A phenylalanine in a loop, near a tyrosine, a proline and several acidic side chains, marks the binding site on this target, a bacterial DUF4469 domain-containing protein.

Target sequence: MEKRVKKRYDIDVPAAGGTFSKTFELEKTVVKVHGILFTSDRDDLMFYRGSAKVELNRDELFPENYETKLLMSGLNVSPNERYFNLGGVQPGNFKLKVDYKDTPDTRLQFVPYRISIYLDLETIS

The starting minibinder, 63 residues long, meets it with two helices: GLEEERARLERAQAEAVERFLERMRALKRSGGSDAEKMRAFEEHVPENMAISRQLAAVEAALQ

In silico complex, binder last:
Amino acid sequence: MEKRVKKRYDIDVPAAGGTFSKTFELEKTVVKVHGILFTSDRDDLMFYRGSAKVELNRDELFPENYETKLLMSGLNVSPNERYFNLGGVQPGNFKLKVDYKDTPDTRLQFVPYRISIYLDLETIS
Amino acid sequence: GLEEERARLERAQAEAVERFLERMRALKRSGGSDAEKMRAFEEHVPENMAISRQLAAVEAALQ
């Protein structure tokens, strides 16, 4: 039975100006990846400072230095389309690699923050 | 009908994404620059968003 599930993956940004990387393992029940959304407990810091490279199955979904503000909700105009659409790509090796880069910006004082990556997944149970 | 239109748009989206991924894989194999990869992505985005908008409309009509 197929169903849609939203999963959250977190990366802490404890220091200004760094690159913070994680590889997340998708559940083996995942059959398609439909969408991706970036959020944060400090949307202002992510909006002005964040960029990311995202790979799924070693395929680059978003190239290096792609600004995360464009993945927050600015690419879709509908509340139901907050996710960037990935067209139901296969999970492949089930590895999502995210390289998040915080770039200093004089408009904002840095405090440690967390980004969250949501995937819109299709699963078989 | 609307179910058939949703299916066509879903296939179109999957095909657009696959063309983009193949382009990115080709750039990776040839040692393409970050700027070339960004251009590939920026050319993909308008097509992706147009299909996504049409899918959202069809899905709303099905509710």

All structures here are computer models, and every effect on binding is predicted from them rather than measured. Each design makes one or more changes to the working design, the best binder so far.

Design 1 makes the change Gln13→Ile in the first helix, where the glutamine rests against target Asn85 and hydrogen-bonds to it. Does the binder attach better afterward?

Prediction: Yes, it attaches better, and this becomes the working design. Ile13 touches target Asn85 and Gly87, while binder Ser52 picks up a hydrogen bond to Asn85. The branched side chain probably improves the fit against this loop without leaving the asparagine short of a partner.

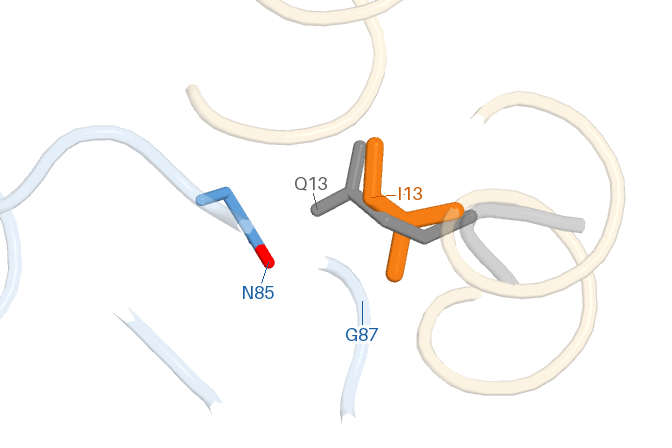
Gln13→Ile beside target Asn85 and Gly87, with the old side chain gray, the new one orange and target residues blue. In every panel, a dashed line is a polar contact in that particular model; the description keeps to bonds found in a majority of the models.

Design 2 combines Phe20→Tyr, Lys28→Arg and Met49→Lys. In the first helix, Phe20 lies against target Leu61 and Lys28 grazes target Arg58; in the second, Met49 has no lasting contact. True or false: these changes would favor binding.

Prediction: True, and all three are carried forward. Tyr20 keeps the leucine contact and hydrogen-bonds to the backbone of target Glu60 and Leu61. Arg28 bonds to the backbone of target Arg58, and Lys49 reaches target Phe84, the loop phenylalanine. Satisfying backbone groups may help, but the credit cannot be divided here.

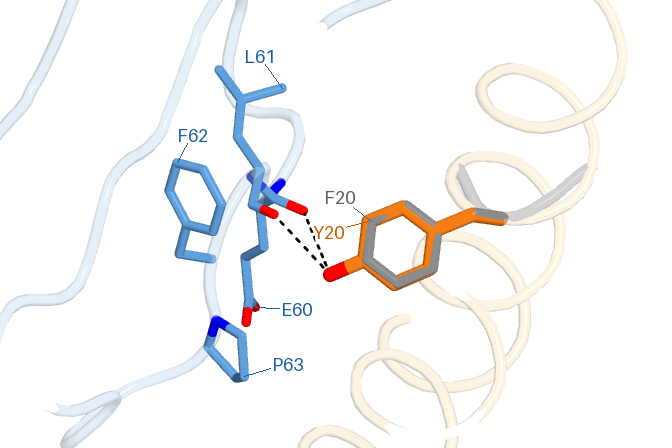
Phe20→Tyr with target Glu60, Leu61, Phe62 and Pro63.

Design 3 reverses a charge in the second helix with Asp34→Lys. The aspartate sits near target Glu64, which is also negative. Can this be regarded as beneficial for engaging the target?

Prediction: No, it is inconsequential, and Asp34 stays. Lys34 touches Glu64 and forms a salt bridge with it. The attraction may be offset by the cost of drawing a flexible, charged side chain away from water.

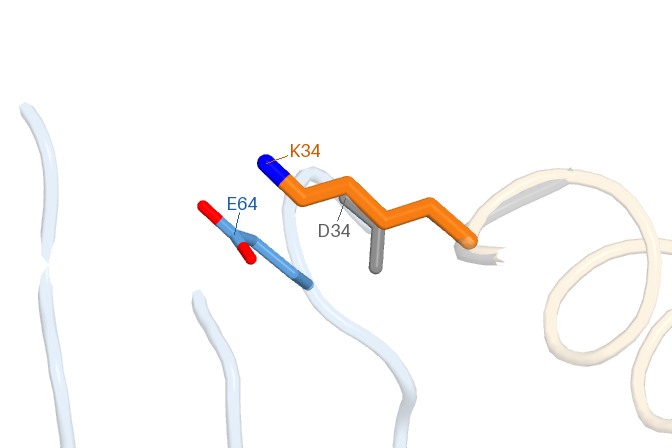
Asp34→Lys beside target Glu64.

Design 4 introduces Asn48→Met in the second helix. The asparagine leans on target Phe84 and hydrogen-bonds to the backbone of target Asn85. Does the binder now attach better?

Prediction: No, it attaches far less well, and the change is dropped. Met48 touches Asn85 but loses both the hydrogen bond and the Phe84 contact, and binder Lys49 also leaves that ring. A short amide seems suited to holding the helix against this loop.

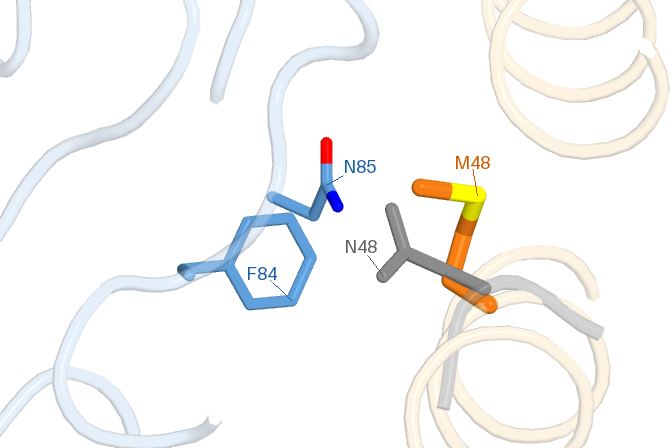
Asn48→Met with target Phe84 and Asn85.

Design 5 groups Arg28→Lys, Arg39→Lys and Asn48→Met. Arg28 bonds to the backbone of target Arg58, Arg39 has no regular partner, and Asn48 holds target Phe84 and Asn85. True or false: this set would favor binding.

Prediction: False; it would strongly disfavor binding, and none of it is kept. Lys28 only brushes Arg58, Lys39 remains unengaged, and Met48 again lacks the backbone bond. Binder Ile13 loses target Gly87, and binder Lys49 loses Phe84. Since Asn48→Met is so costly alone, it could account for the decline.

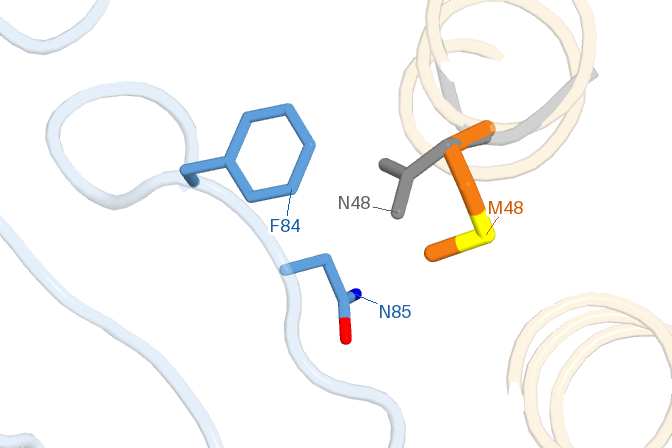
Asn48→Met in design 5, beside target Phe84 and Asn85.

Design 6 makes Tyr20→Arg, Arg25→Leu and Lys37→Arg. Tyr20 bonds to the backbone of target Glu60 and Leu61, while Arg25 and Lys37 form salt bridges with target Asp59 and Glu60, respectively. Can the combination be regarded as beneficial?

Prediction: No, it is highly detrimental and is discarded. Arg37 preserves its salt bridge, but Arg20 retains only the Leu61 backbone bond and Leu25 finds no partner. Binder Arg28 and Val45 also lose their holds on target Arg58 and Phe84. Leaving Asp59 without its salt bridge is one plausible cause among several.

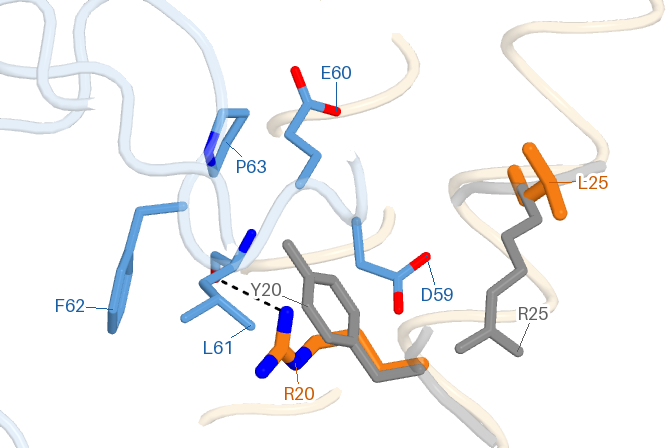
Tyr20→Arg and Arg25→Leu along target Asp59 through Pro63.

Design 7 brings Tyr20→Trp, Lys37→His and Phe41→Tyr. Tyr20 and Lys37 engage the target strand around Glu60, and Phe41, in the second helix, sits among target Phe62, Pro63, Tyr66 and Phe84. Does the binder attach better with these changes?

Prediction: No, it attaches less well, so the working design stands. Trp20 touches target Leu61 and Phe84 without backbone bonds, His37 trades the salt bridge for contact with Pro63, and Tyr41 hydrogen-bonds to Tyr66 but leaves Pro63. Binder Val45 and Lys49 both lose Phe84, which suggests that the larger rings disturb the fit there.

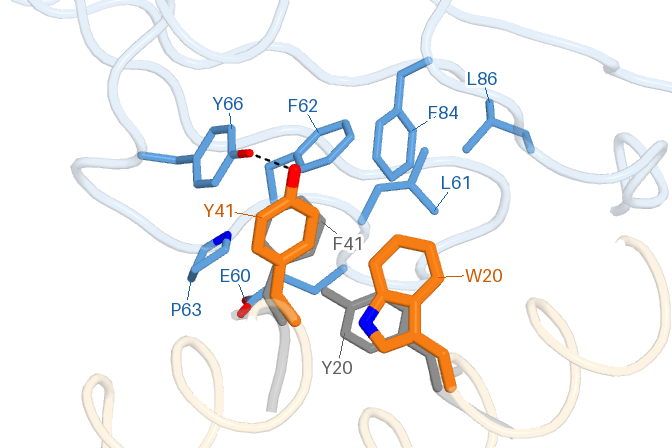
Phe41→Tyr and Tyr20→Trp among target residues including Leu61, Phe62, Tyr66 and Phe84.

Design 8 makes Phe41→Met alone, replacing the ring that contacts target Phe62, Pro63, Tyr66 and Phe84. True or false: this would favor binding.

Prediction: True, and Met41 joins the working design. It keeps Phe62, Pro63 and Tyr66 while giving up Phe84, and binder Met24 settles against Pro63. A flexible nonpolar chain probably follows this ring-lined surface more comfortably than a rigid phenyl group does.

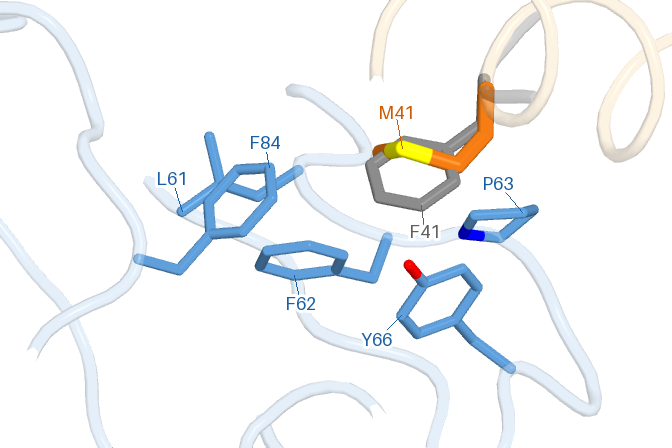
Phe41→Met with target Leu61, Phe62, Pro63, Tyr66 and Phe84.

Design 9 combines Arg25→Leu, Val45→Ser and Arg53→Glu. Arg25 pairs with target Asp59, Val45 rests on target Phe84, and Arg53 just reaches target Glu81. Can these changes be regarded as beneficial?

Prediction: No, they are highly detrimental and are not kept. None of the new side chains holds a contact. Binder Lys49 and Ala56 lose Phe84 and Glu81, respectively, and binder Asp34 comes near the like charge of target Glu64. Removing a salt bridge and a nonpolar contact while making the binder more negative probably suits this acidic site poorly.

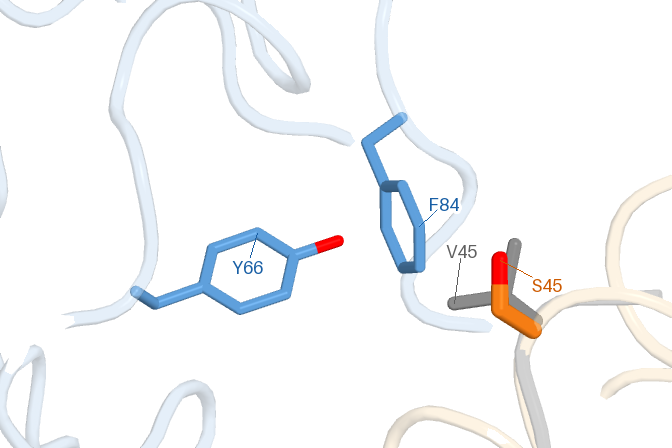
Val45→Ser beside target Tyr66 and Phe84.

Design 10 restores a starting residue with Lys49→Met. The lysine lies against target Phe84. Does the binder attach better after the reversal?

Prediction: No, it attaches about as before, and Lys49 stays. Met49 makes no persistent contact, so the lysine's touch on Phe84 appears dispensable. The gain in design 2 more likely comes from the changes at binder positions 20 or 28.

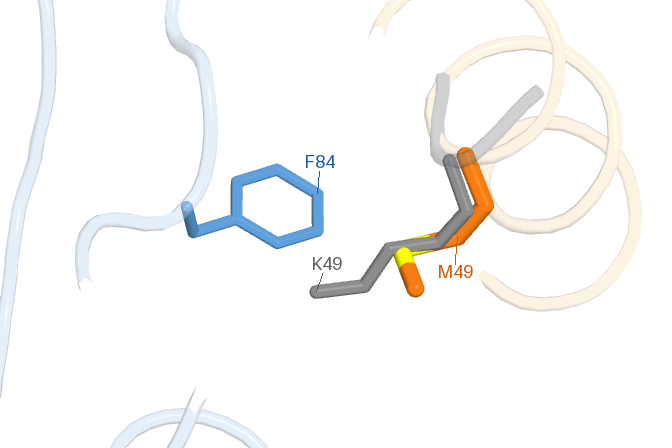
Lys49→Met beside target Phe84.

Design 11 makes Ala56→Leu toward the end of the second helix, where the alanine touches target Glu81. True or false: the larger side chain would favor binding.

Prediction: False; binding would be essentially unaffected, and Ala56 remains. Leu56 reaches target Asn80 as well as Glu81. Both are polar loop residues, which probably offer a leucine little nonpolar surface to bury.

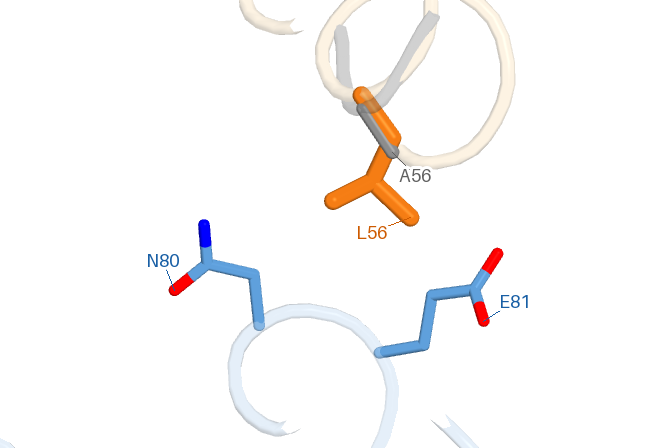
Ala56→Leu with target Asn80 and Glu81.

Design 12 joins Met38→Gln, Asn48→Leu and Lys49→Trp, all in the second helix. Met38 covers target Pro63 and Tyr66. Asn48 and Lys49 both touch target Phe84, and Asn48 also bonds to the backbone of target Asn85. Can this set be regarded as beneficial?

Prediction: No, it is highly detrimental and is set aside. Leu48 and Trp49 still touch Phe84, but the backbone bond is gone and Gln38 disengages. Binder Tyr20 and Ser52 lose hydrogen bonds to target Glu60 and Asn85. A new salt bridge from binder Arg28 to target Glu55, and contact between binder Lys37 and Pro63, apparently cannot repay these losses.

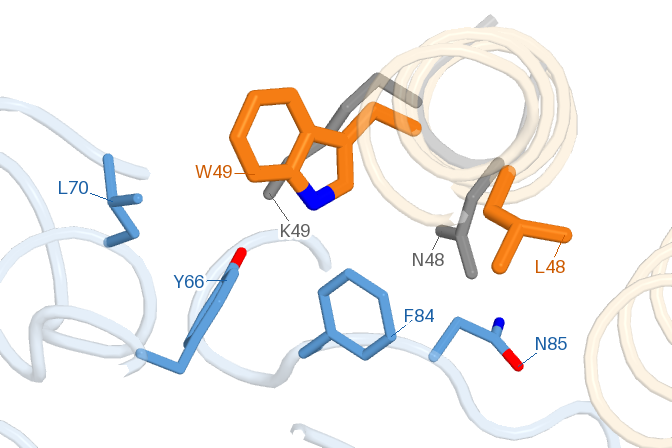
Lys49→Trp and Asn48→Leu with target Tyr66, Leu70, Phe84 and Asn85.

Design 13 makes Tyr20→Ile, removing a side chain that lies on target Leu61 and bonds to the backbone there and at target Glu60. Does the binder attach better than before?

Prediction: No, about as before, and Tyr20 is retained. Ile20 has no stable contact, and binder Met24 loses Glu60. Meanwhile binder Arg28 forms a salt bridge with Glu60, and binder Asp34 and Lys37 touch target Glu64 and Pro63. These neighbors may compensate for the missing tyrosine.

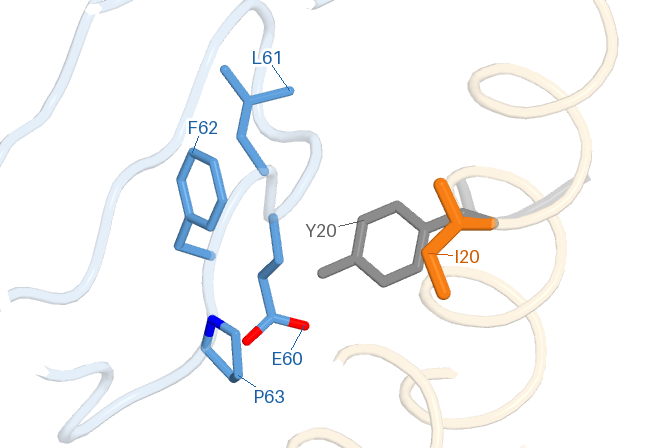
Tyr20→Ile with target Glu60 through Pro63.

Design 14 makes Asn48→Leu by itself, replacing the residue that touches target Phe84 and bonds to the backbone of target Asn85. True or false: this would favor binding.

Prediction: False; it would disfavor binding, so Asn48 stays. Leu48 keeps the Phe84 contact, but its side chain cannot hydrogen-bond. Binder Ser52 also loses its bond to Asn85, and binder Tyr20 its bond to target Glu60. With both leucine and methionine falling short, the polar amide looks like the important feature.

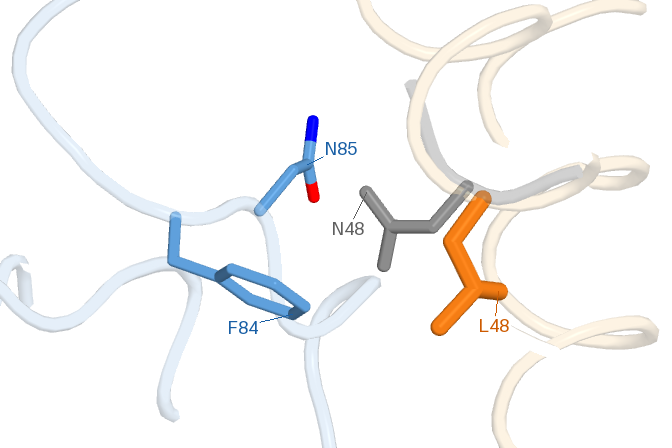
Asn48→Leu beside target Phe84 and Asn85.

Design 15 makes Lys37→Arg in the second helix. The lysine lies along target Glu60 and pairs with its charge. Can the swap be regarded as beneficial?

Prediction: No, it is inconsequential and is not adopted. Arg37 reproduces both the contact and the salt bridge. This suggests that the decline in design 6 comes from its other changes.

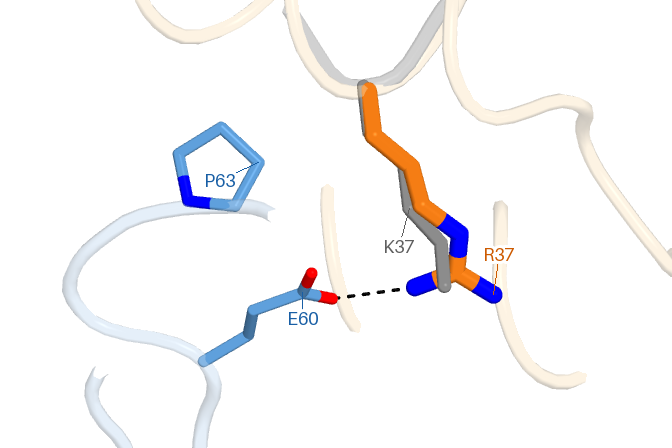
Lys37→Arg with target Glu60 and Pro63.

Design 16 combines Arg25→Pro, Met38→Val and Arg53→Phe. Arg25 bridges to target Asp59, Met38 rests on target Pro63 and Tyr66, and Arg53 skims target Glu81. Does the binder attach better afterward?

Prediction: No, it attaches far less well, and the changes are dropped. None of the replacements keeps hold of the target. Binder Leu21 gains target Leu61, but binder Met24 and Lys37 no longer sit snugly against target Pro63 and Glu60. Proline may distort the first helix besides removing a salt bridge, and valine may be too short, though neither effect is isolated.

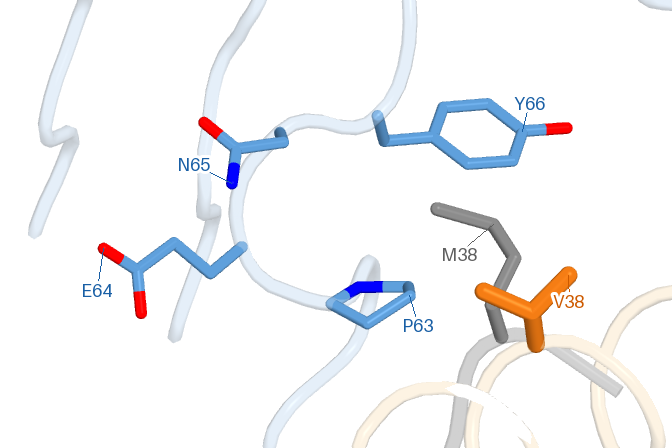
Met38→Val with target Pro63, Glu64, Asn65 and Tyr66.

Design 17 makes Ala60→Val near the binder's end, where the alanine has only glancing contact with target Asn80. True or false: this would favor binding.

Prediction: False; binding would be about the same, and Ala60 stays. Val60 likewise only brushes Asn80, so the position is probably too peripheral for a little extra bulk to matter.

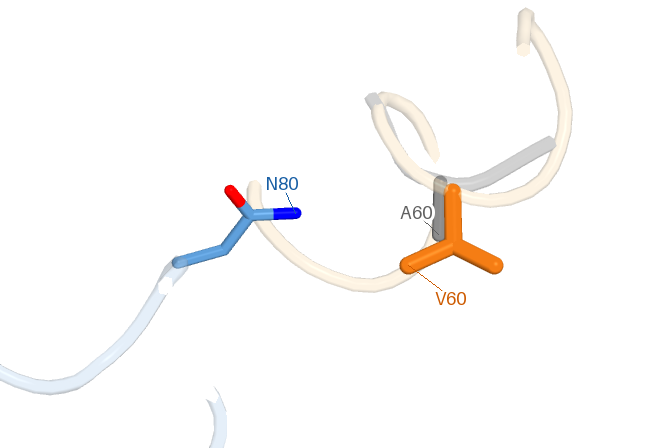
Ala60→Val beside target Asn80.

Design 18 makes Lys37→Phe, replacing the lysine that rests on target Glu60 and forms a salt bridge with it. Can this be regarded as beneficial for engaging the target?

Prediction: No, it is inconsequential, and Lys37 remains. Phe37 lies against Glu60 without any charge pairing. As lysine, arginine and phenylalanine fare alike, covering this glutamate may matter more than matching its charge.

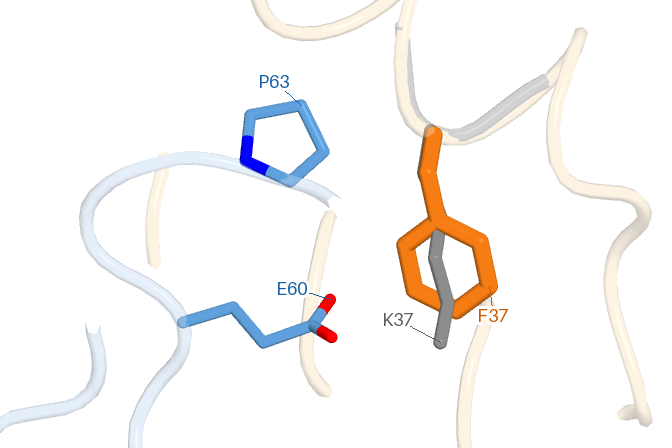
Lys37→Phe with target Glu60 and Pro63.

The best binder overall is design 8, which carries Gln13→Ile, Phe20→Tyr, Lys28→Arg, Phe41→Met and Met49→Lys. It is predicted to bind far better than the starting design, and its interface is modelled with confidence.

Final sequence: GLEEERARLERAIAEAVERYLERMRALRRSGGSDAEKMRAMEEHVPENKAISRQLAAVEAALQ

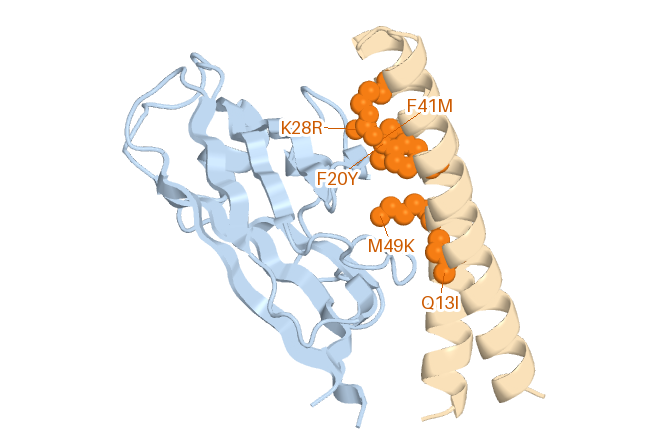
The whole final complex, with the target pale blue, the binder pale orange and side chains that differ from the start as orange spheres.

The predictions favor a binder that serves three parts of this target. At the target loop from Phe84 to Gly87, the clearest preference is for asparagine at binder position 48, bonding to the backbone. Isoleucine is favored over glutamine at 13, and binder Val17, Val45 and Ser52 add further contacts. On the patch formed by target Phe62, Pro63 and Tyr66, flexible nonpolar side chains are favored: methionine at binder position 41 and, on less direct evidence, at 24 and 38. Along target Arg58 to Leu61, the models favor arginines at binder positions 25 and 28, although these are only ever changed in combination. Binder Tyr20 bonds to the backbone here, but isoleucine is tolerated, and position 37 accepts lysine, arginine or phenylalanine.

The predictions argue against nonpolar replacements for binder Asn48, and against combinations that strip away binder Arg25, Met38 or Val45. They offer little reward for a new salt bridge at binder position 34 or extra bulk at 56 and 60.